# Reshaping a nanobody against a GntR-family regulator

The target was a GntR-family transcriptional regulator from Comamonadaceae.

Target sequence: MNKPIKITQQSDGSEDGYDRVVSFLRDQLLTGQLKTGDRLLPERDLASALGVSRPVIREALRALATLGALEIKRGFGTVVREPNFTALSDYFGLVLAQQAGAVDDVMQARIAIERQAIRLACTRALAQDLDKLTQALQAIKETIGDPVKGGAADFHFHTMIVEAAHSPALSSVYAAVAKLLQQSHTERRRAIASVPGVDSYLVDHHEAIMVAIRRKNPSEADALLAEHFEIGANLREDAAQVAAQRRGKPRVTQRMS

Starting nanobody, numbered sequentially along the chain: EVQLVESGGGLVQPGGSLRLSCAASGRISSNYLIAWFRQAPGQEREFVAGIALELDLPLYADSVRGRFTNSRDNSKNTLYLQMNSLRAEDTAVYYCAAKRFRLTVAPYEASEYDYWGQGTLVTVSS

All structures and all judgments about binding here came from computation, not from experimental measurement.

## 1. D56Y

The variant carrying D56Y, in the nanobody's CDR2, ranked worse than the starting design. Asp56 had only grazed the target's Ile7 and Gln9, and with tyrosine there the model could not place the nanobody with confidence. So light a contact hardly explained the loss. The aspartate may have mattered to the shape of its own loop, or the ring may have been too bulky. The starting design remained the current lead.

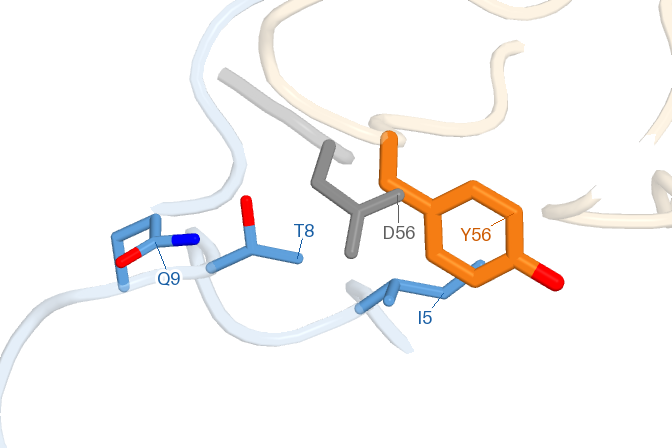
D56Y near the target's Ile5, Thr8 and Gln9, with the old side chain in gray, the new one in orange and target residues in blue. In every panel, a dashed line is a polar contact in that particular model; the text follows the consensus of the predictions, so the two can differ.

## 2. P107V

With P107V in CDR3, the nanobody came out ahead in the prediction. Proline and valine both merely brushed the target's Leu41, but the nanobody as a whole settled differently. Its Leu57 left the target's Leu50 and came to rest against the helical residues Ser48 and Ala49. The binder's Leu55 lost the target's Phe24, its Leu59 lost Ala49, and framework Arg65 drew close to the like-charged target Arg44.

Proline restricts the backbone, so replacing it may have let CDR3 seat itself more comfortably, although this mixed exchange of contacts gave no clear explanation. The variant became the current lead.

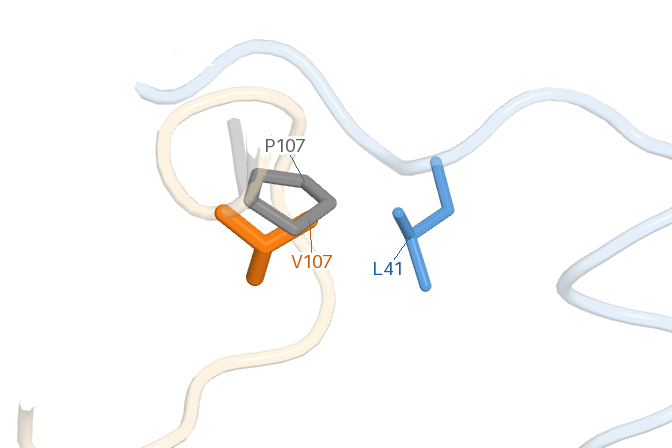
P107V beside the target's Leu41, with the old binder laid onto the new pose.

## 3. L59R

L59R, in CDR2, made the nanobody far less likely to bind, by the model. Leu59 had been lying against Asp45 on a target helix, and an arginine might have been expected to pair with that carboxylate. Instead, no reliable binding mode emerged. A nearby opposite charge helps only if the geometry allows the pairing, and this position probably suited a compact nonpolar side chain better than a long charged one. Leucine stayed.

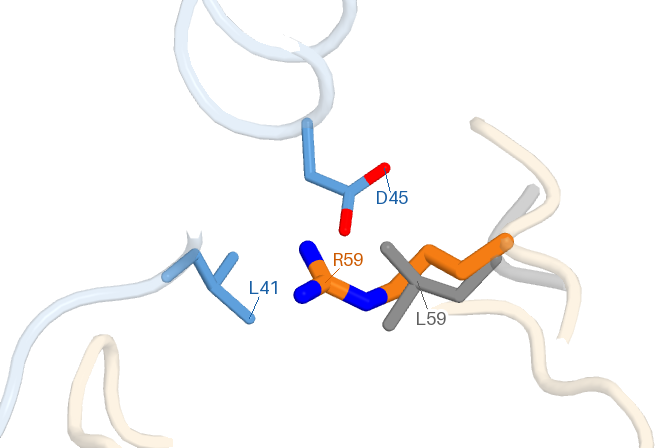
L59R near the target's Leu41 and Asp45, with the variant laid onto the earlier design's pose.

## 4. L103F

The CDR3 change L103F ranked better than the current lead. Leu103 had sat among the target's Phe24, Leu41 and Leu46, with a hydrogen bond between its backbone and that of Leu41. Phenylalanine kept all of this and also reached Gln28, Ala49 and Leu50.

This was a largely hydrophobic patch, formed where the target's helices met a loop. The broader, flat ring presumably covered it more completely while leaving the main chain in place for the hydrogen bond. Phe103 was carried forward alongside Val107.

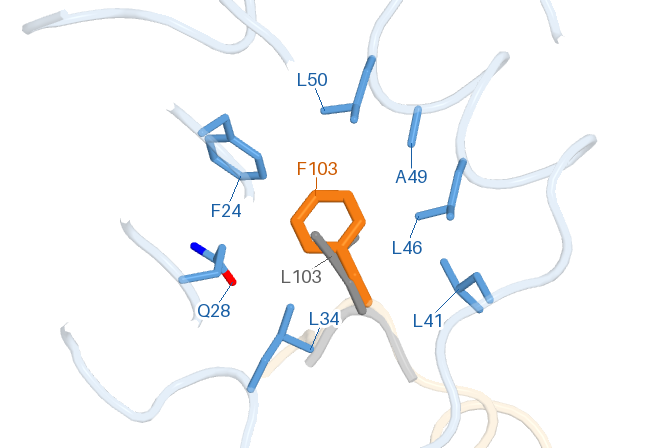
L103F among the target's Phe24, Gln28, Leu34, Leu41, Leu46, Ala49 and Leu50.

## 5. L55Y

Introducing L55Y into CDR2 gave a variant that was more likely to bind, by the model. Leu55 had no consistent contact with the target in the current lead, whereas tyrosine lay against Phe24 and Ala49. The ring apparently spanned a gap that leucine could not, bringing CDR2 onto the same patch that held the binder's Phe103.

There were adjustments elsewhere. The binder's Leu57 picked up the target's Asp45, its Phe103 gave up side-chain contact with Gln28 and Leu41, and its Asp62 lost a salt bridge to Arg44. The new aromatic packing seemed to outweigh those losses, and the current lead now carried Tyr55, Phe103 and Val107.

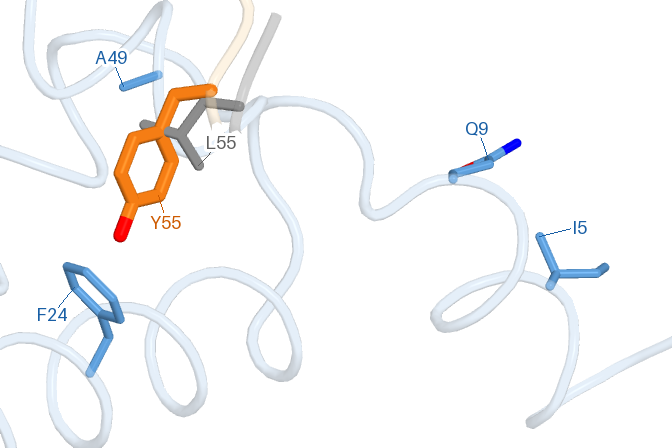
L55Y with the target's Ile5, Gln9, Phe24 and Ala49.

## 6. Y108R

Y108R, in CDR3, ranked about level with the current lead. Tyr108 had leaned on the target's Leu41, while arginine made only glancing contact with Pro42 and Asp45 and formed no salt bridge to the aspartate. Either the tyrosine had contributed little or the weak new contacts made up for it. The change was not kept.

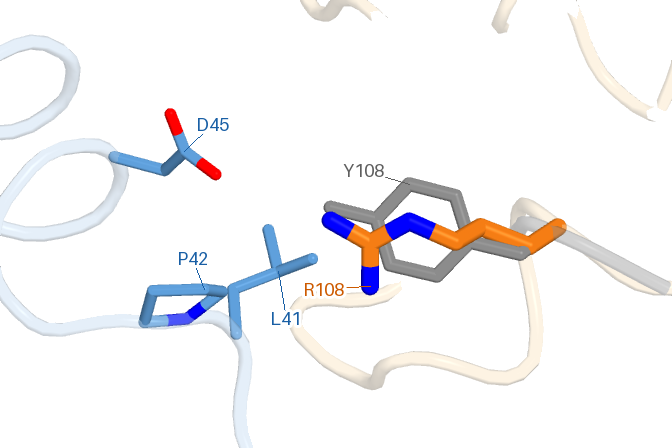
Y108R near the target's Leu41, Pro42 and Asp45.

## 7. Y108L

At the same position, Y108L came out neither ahead nor behind in the prediction. Leucine lost the contact with the target's Leu41 and found no stable partner in its place. Since even this cost nothing noticeable, the binder's residue 108 was probably peripheral despite touching the target. The current lead retained tyrosine.

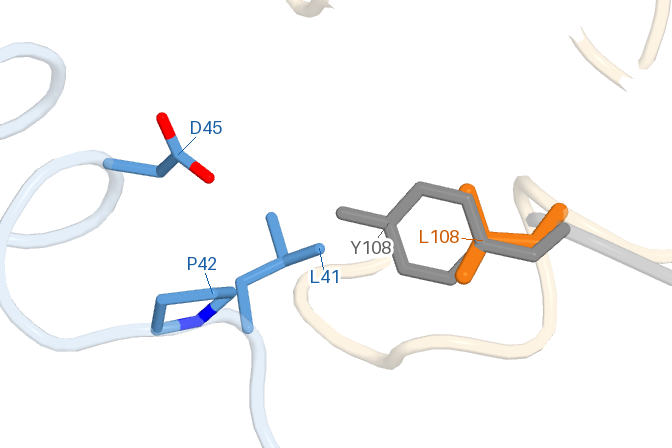
Y108L near the target's Leu41, Pro42 and Asp45.

## 8. V105T

The nanobody was about as likely to bind, by the model, with the CDR3 change V105T as without it. Both valine and threonine rested against Arg39 in a target loop, and both made a main-chain hydrogen bond to its backbone. Threonine has nearly the shape of valine, with a hydroxyl replacing a methyl, and that hydroxyl found no new partner. The interaction appeared to depend mainly on the backbone, and valine was left in place.

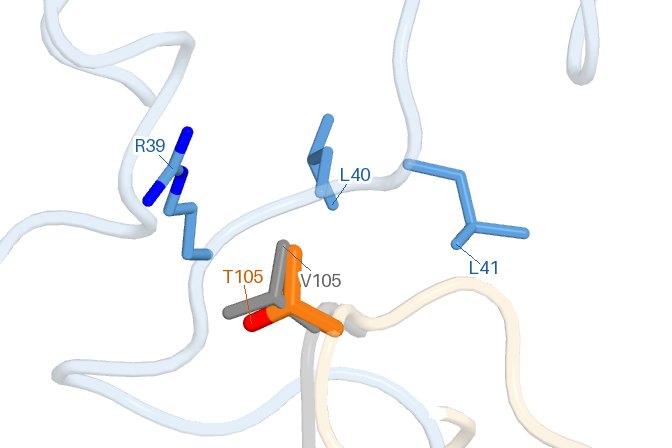
V105T alongside the target's Arg39, Leu40 and Leu41.

## 9. F101I

F101I, in CDR3, came out far behind in the prediction. Phe101 had pressed against the target's Leu41, but isoleucine only skimmed Gln33, and the nanobody moved on the surface. Its Tyr55 lost the target's Ala49, and its Leu57 traded Asp45 and Ser48 for Leu50. Salt bridges appeared from the binder's Asp62 to the target's Arg44 and from its Arg65 to Asp45, without rescuing the variant.

Isoleucine is hydrophobic too, so the ring's reach and shape were the likely issue. Phe101 may have braced the nanobody in an orientation that also served CDR2. It was retained.

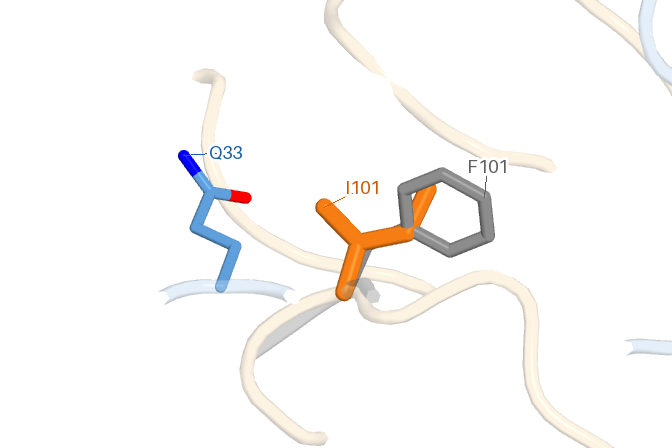
F101I with the target's Gln33, the old binder laid onto the new pose.

## 10. L59Y

The CDR2 variant L59Y ranked far worse than the current lead. Locally, tyrosine kept the leucine's contact with the target's Asp45 and added Leu41. The binder's Phe103 also gained Leu50, and its Tyr108 formed a hydrogen bond to Asp45. Against that, Tyr55 came off the target's Phe24, Leu57 off Asp45, and Tyr108 off Leu41.

The larger side chain may have won its contacts by unsettling its neighbors. As with arginine, the position seemed poorly suited to anything bulkier than leucine, and the current lead was unchanged.

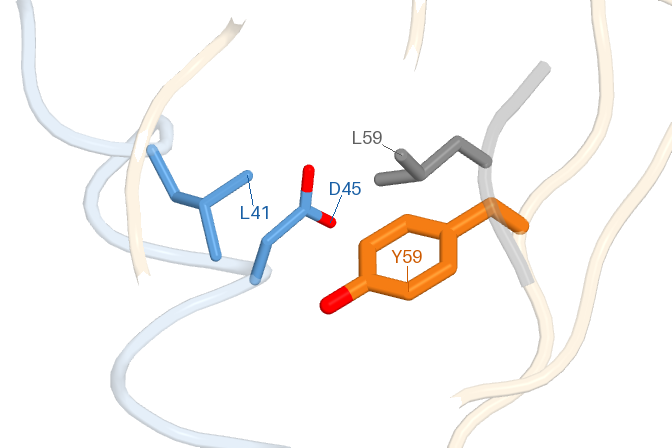
L59Y against the target's Leu41 and Asp45.

## 11. Y55F

Y55F, which removed a hydroxyl from CDR2, left the ranking essentially where it was. Phenylalanine met the target's Phe24 and Ala49 just as tyrosine had. Taken with the earlier gain over leucine, this suggested that the aromatic ring supplied the benefit and the hydroxyl was dispensable. Tyr55 stayed in the current lead.

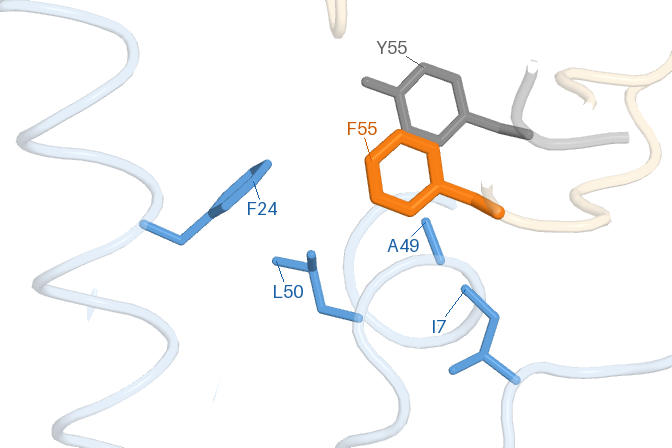
Y55F with the target's Ile7, Phe24, Ala49 and Leu50.

## 12. V105Y

With V105Y in CDR3, the variant came out roughly even in the prediction. Tyrosine preserved the backbone pairing and packing with the target's Arg39, added a further hydrogen bond to it, and extended along Leu40, Leu41 and Pro42. Meanwhile the binder's Leu57 lost the target's Ser48.

The richer contacts did not translate into a better design. Valine, threonine and tyrosine all kept the same main-chain hydrogen bond and fared alike, which pointed again to the backbone as the useful part. The change was set aside.

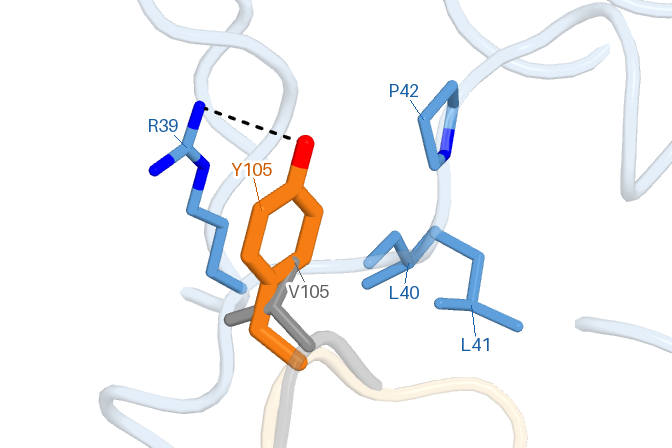
V105Y along the target's Arg39, Leu40, Leu41 and Pro42.

## 13. P58Y

P58Y, in CDR2, ranked no better and no worse than the current lead. Proline and tyrosine each had only a marginal contact with the target's Asp45, and the binder's adjacent Leu57 slipped off Ser48. The ring evidently found little to rest on, so the added nonpolar surface brought no return. Proline was kept.

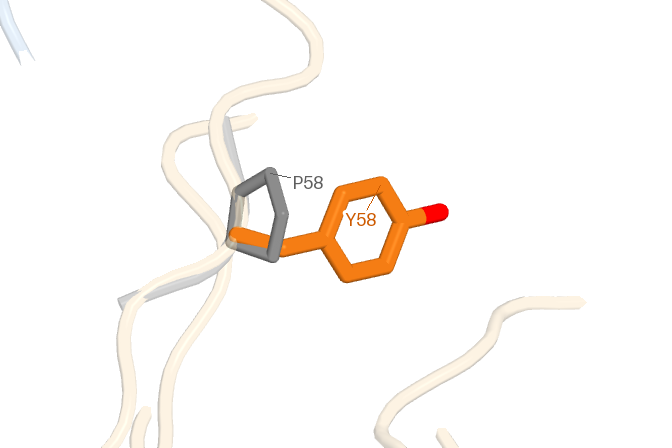
P58Y, with no target residue close enough to be drawn.

## 14. F103W

The CDR3 change F103W left the nanobody less likely to bind, by the model. Tryptophan held the phenylalanine's contacts with the target's Phe24, Leu46 and Ala49, kept the backbone hydrogen bond to Leu41, and added packing with Gln28 and Leu41. The binder's Tyr108 also gained a hydrogen bond to the target's Asp45.

CDR2 paid for this, as Tyr55 lost both Phe24 and Ala49, and Leu57 lost Asp45. Because the binder's residues 55 and 103 shared a patch, the larger indole probably crowded the tyrosine out. Phenylalanine remained.

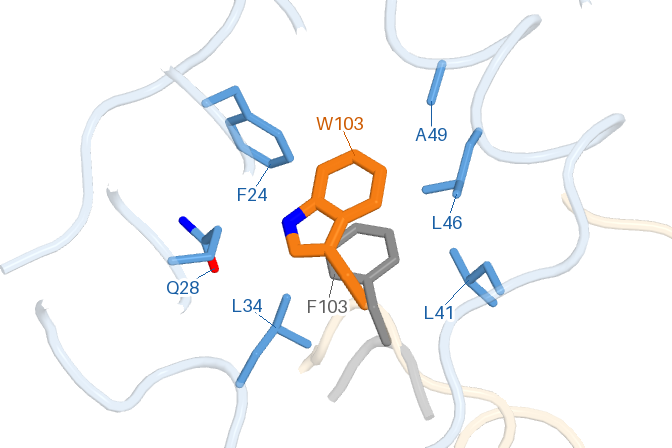
F103W among the target's Phe24, Gln28, Leu34, Leu41, Leu46 and Ala49.

## 15. F103K

F103K at that same site fell far behind the current lead in the prediction. Phenylalanine had nestled against the target's Phe24, Leu46 and Ala49, but with lysine the model found no trustworthy arrangement of the complex. Burying a charge among those residues would be costly, and a slender, flexible chain could not replace the ring's surface. Of the side chains tried here, phenylalanine appeared to balance hydrophobicity and size best, and it stayed.

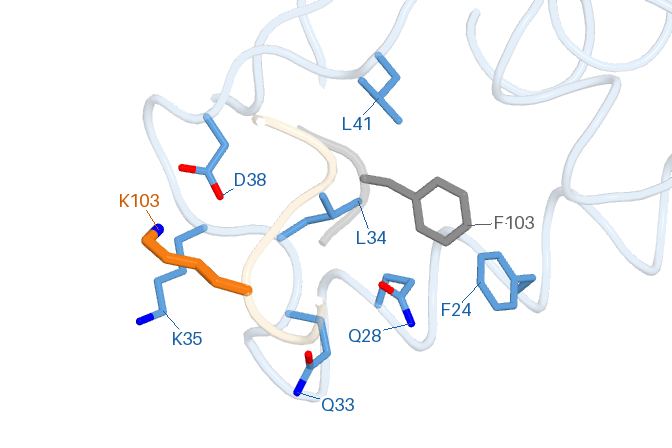
F103K near the target's Phe24, Gln28, Gln33, Leu34, Lys35, Asp38 and Leu41, with the variant laid onto the earlier design's pose.

## 16. L59Q

The variant with L59Q in CDR2 ranked worse. Glutamine gave up the leucine's contact with the target's Asp45 and only brushed Leu41. The binder's Leu57 also lost Asp45, and new contacts from Tyr55 to the target's Ile7 and from Phe103 to Leu41 did not compensate.

Glutamine is close to leucine in size, so bulk alone could not account for the preference here. Together with arginine and tyrosine, it suggested a need for a side chain both compact and nonpolar. The current lead kept Leu59.

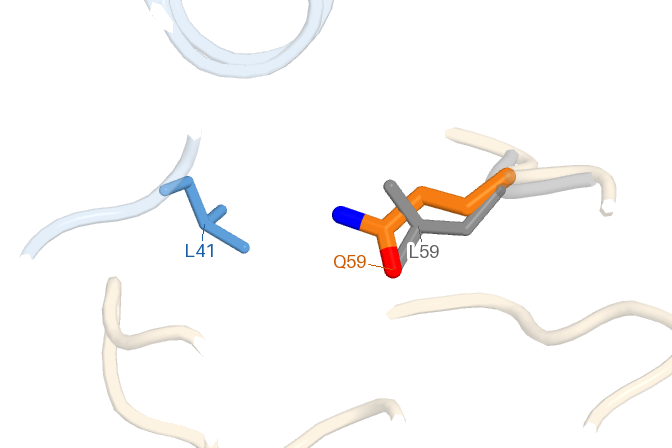
L59Q near the target's Leu41, with the old binder laid onto the new pose.

## 17. T104W

T104W, in CDR3, made binding far less likely, by the model. Thr104 had rested against Asp38 in the target's loop, and the tryptophan variant could not be positioned with any certainty. This residue lay between the binder's Phe103 and Val105, whose backbones bonded to the target's Leu41 and Arg39. A bulky indole could plausibly have disrupted that close pairing, though without a dependable structure this was only an inference. The change was dropped.

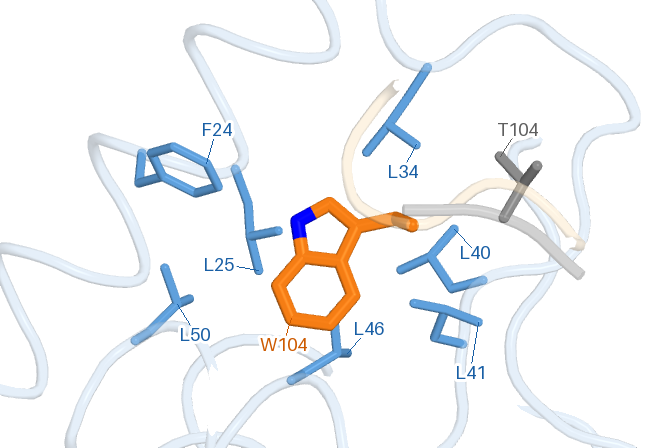
T104W with the target's Phe24, Leu25, Leu34, Leu40, Leu41, Leu46 and Leu50, the variant laid onto the earlier design's pose.

## The final design

The best design overall was variant 5, combining P107V, L103F and L55Y. It ranked far better than the starting nanobody, and its predicted interface was of moderate confidence.

Final sequence: EVQLVESGGGLVQPGGSLRLSCAASGRISSNYLIAWFRQAPGQEREFVAGIALEYDLPLYADSVRGRFTNSRDNSKNTLYLQMNSLRAEDTAVYYCAAKRFRFTVAVYEASEYDYWGQGTLVTVSS

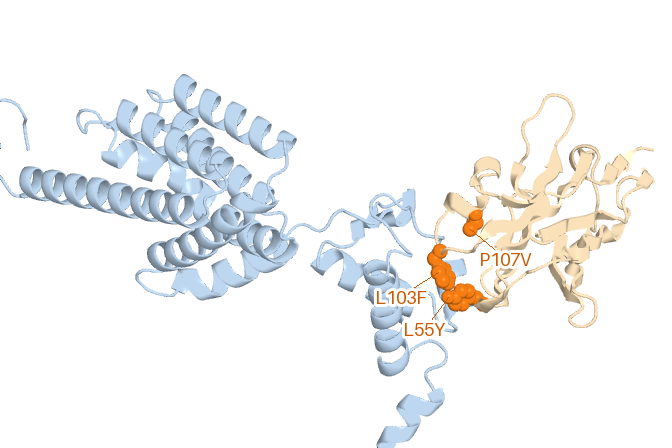
The whole final complex, with the target in pale blue, the binder in pale orange and the side chains that differ from the start as orange spheres.

## What this target wants from a binder

The predictions favored aromatic coverage of the patch formed by the target's Phe24, Leu46 and Ala49. Phenylalanine suited binder position 103, with either tyrosine or phenylalanine alongside it at 55. They also favored keeping Phe101 against the target's Leu41 and the compact, nonpolar Leu59 against Asp45, while Leu57 lay along the same helix.

Along the target's loop, the favored arrangement had backbone hydrogen bonds from binder positions 103 and 105 to Leu41 and Arg39, with the small Thr104 between them. Valine was preferred to proline at 107, and binder positions 58, 105 and 108 accepted the substitutions tried without benefiting.

The predictions argued against charge or extra bulk at 103, large or polar side chains at 59, tryptophan at 104, tyrosine in place of Asp56, and loss of the ring at 101. Extra salt bridges or hydrogen bonds did not improve predicted binding when the aromatic packing on Phe24 and Ala49 was weakened along the way.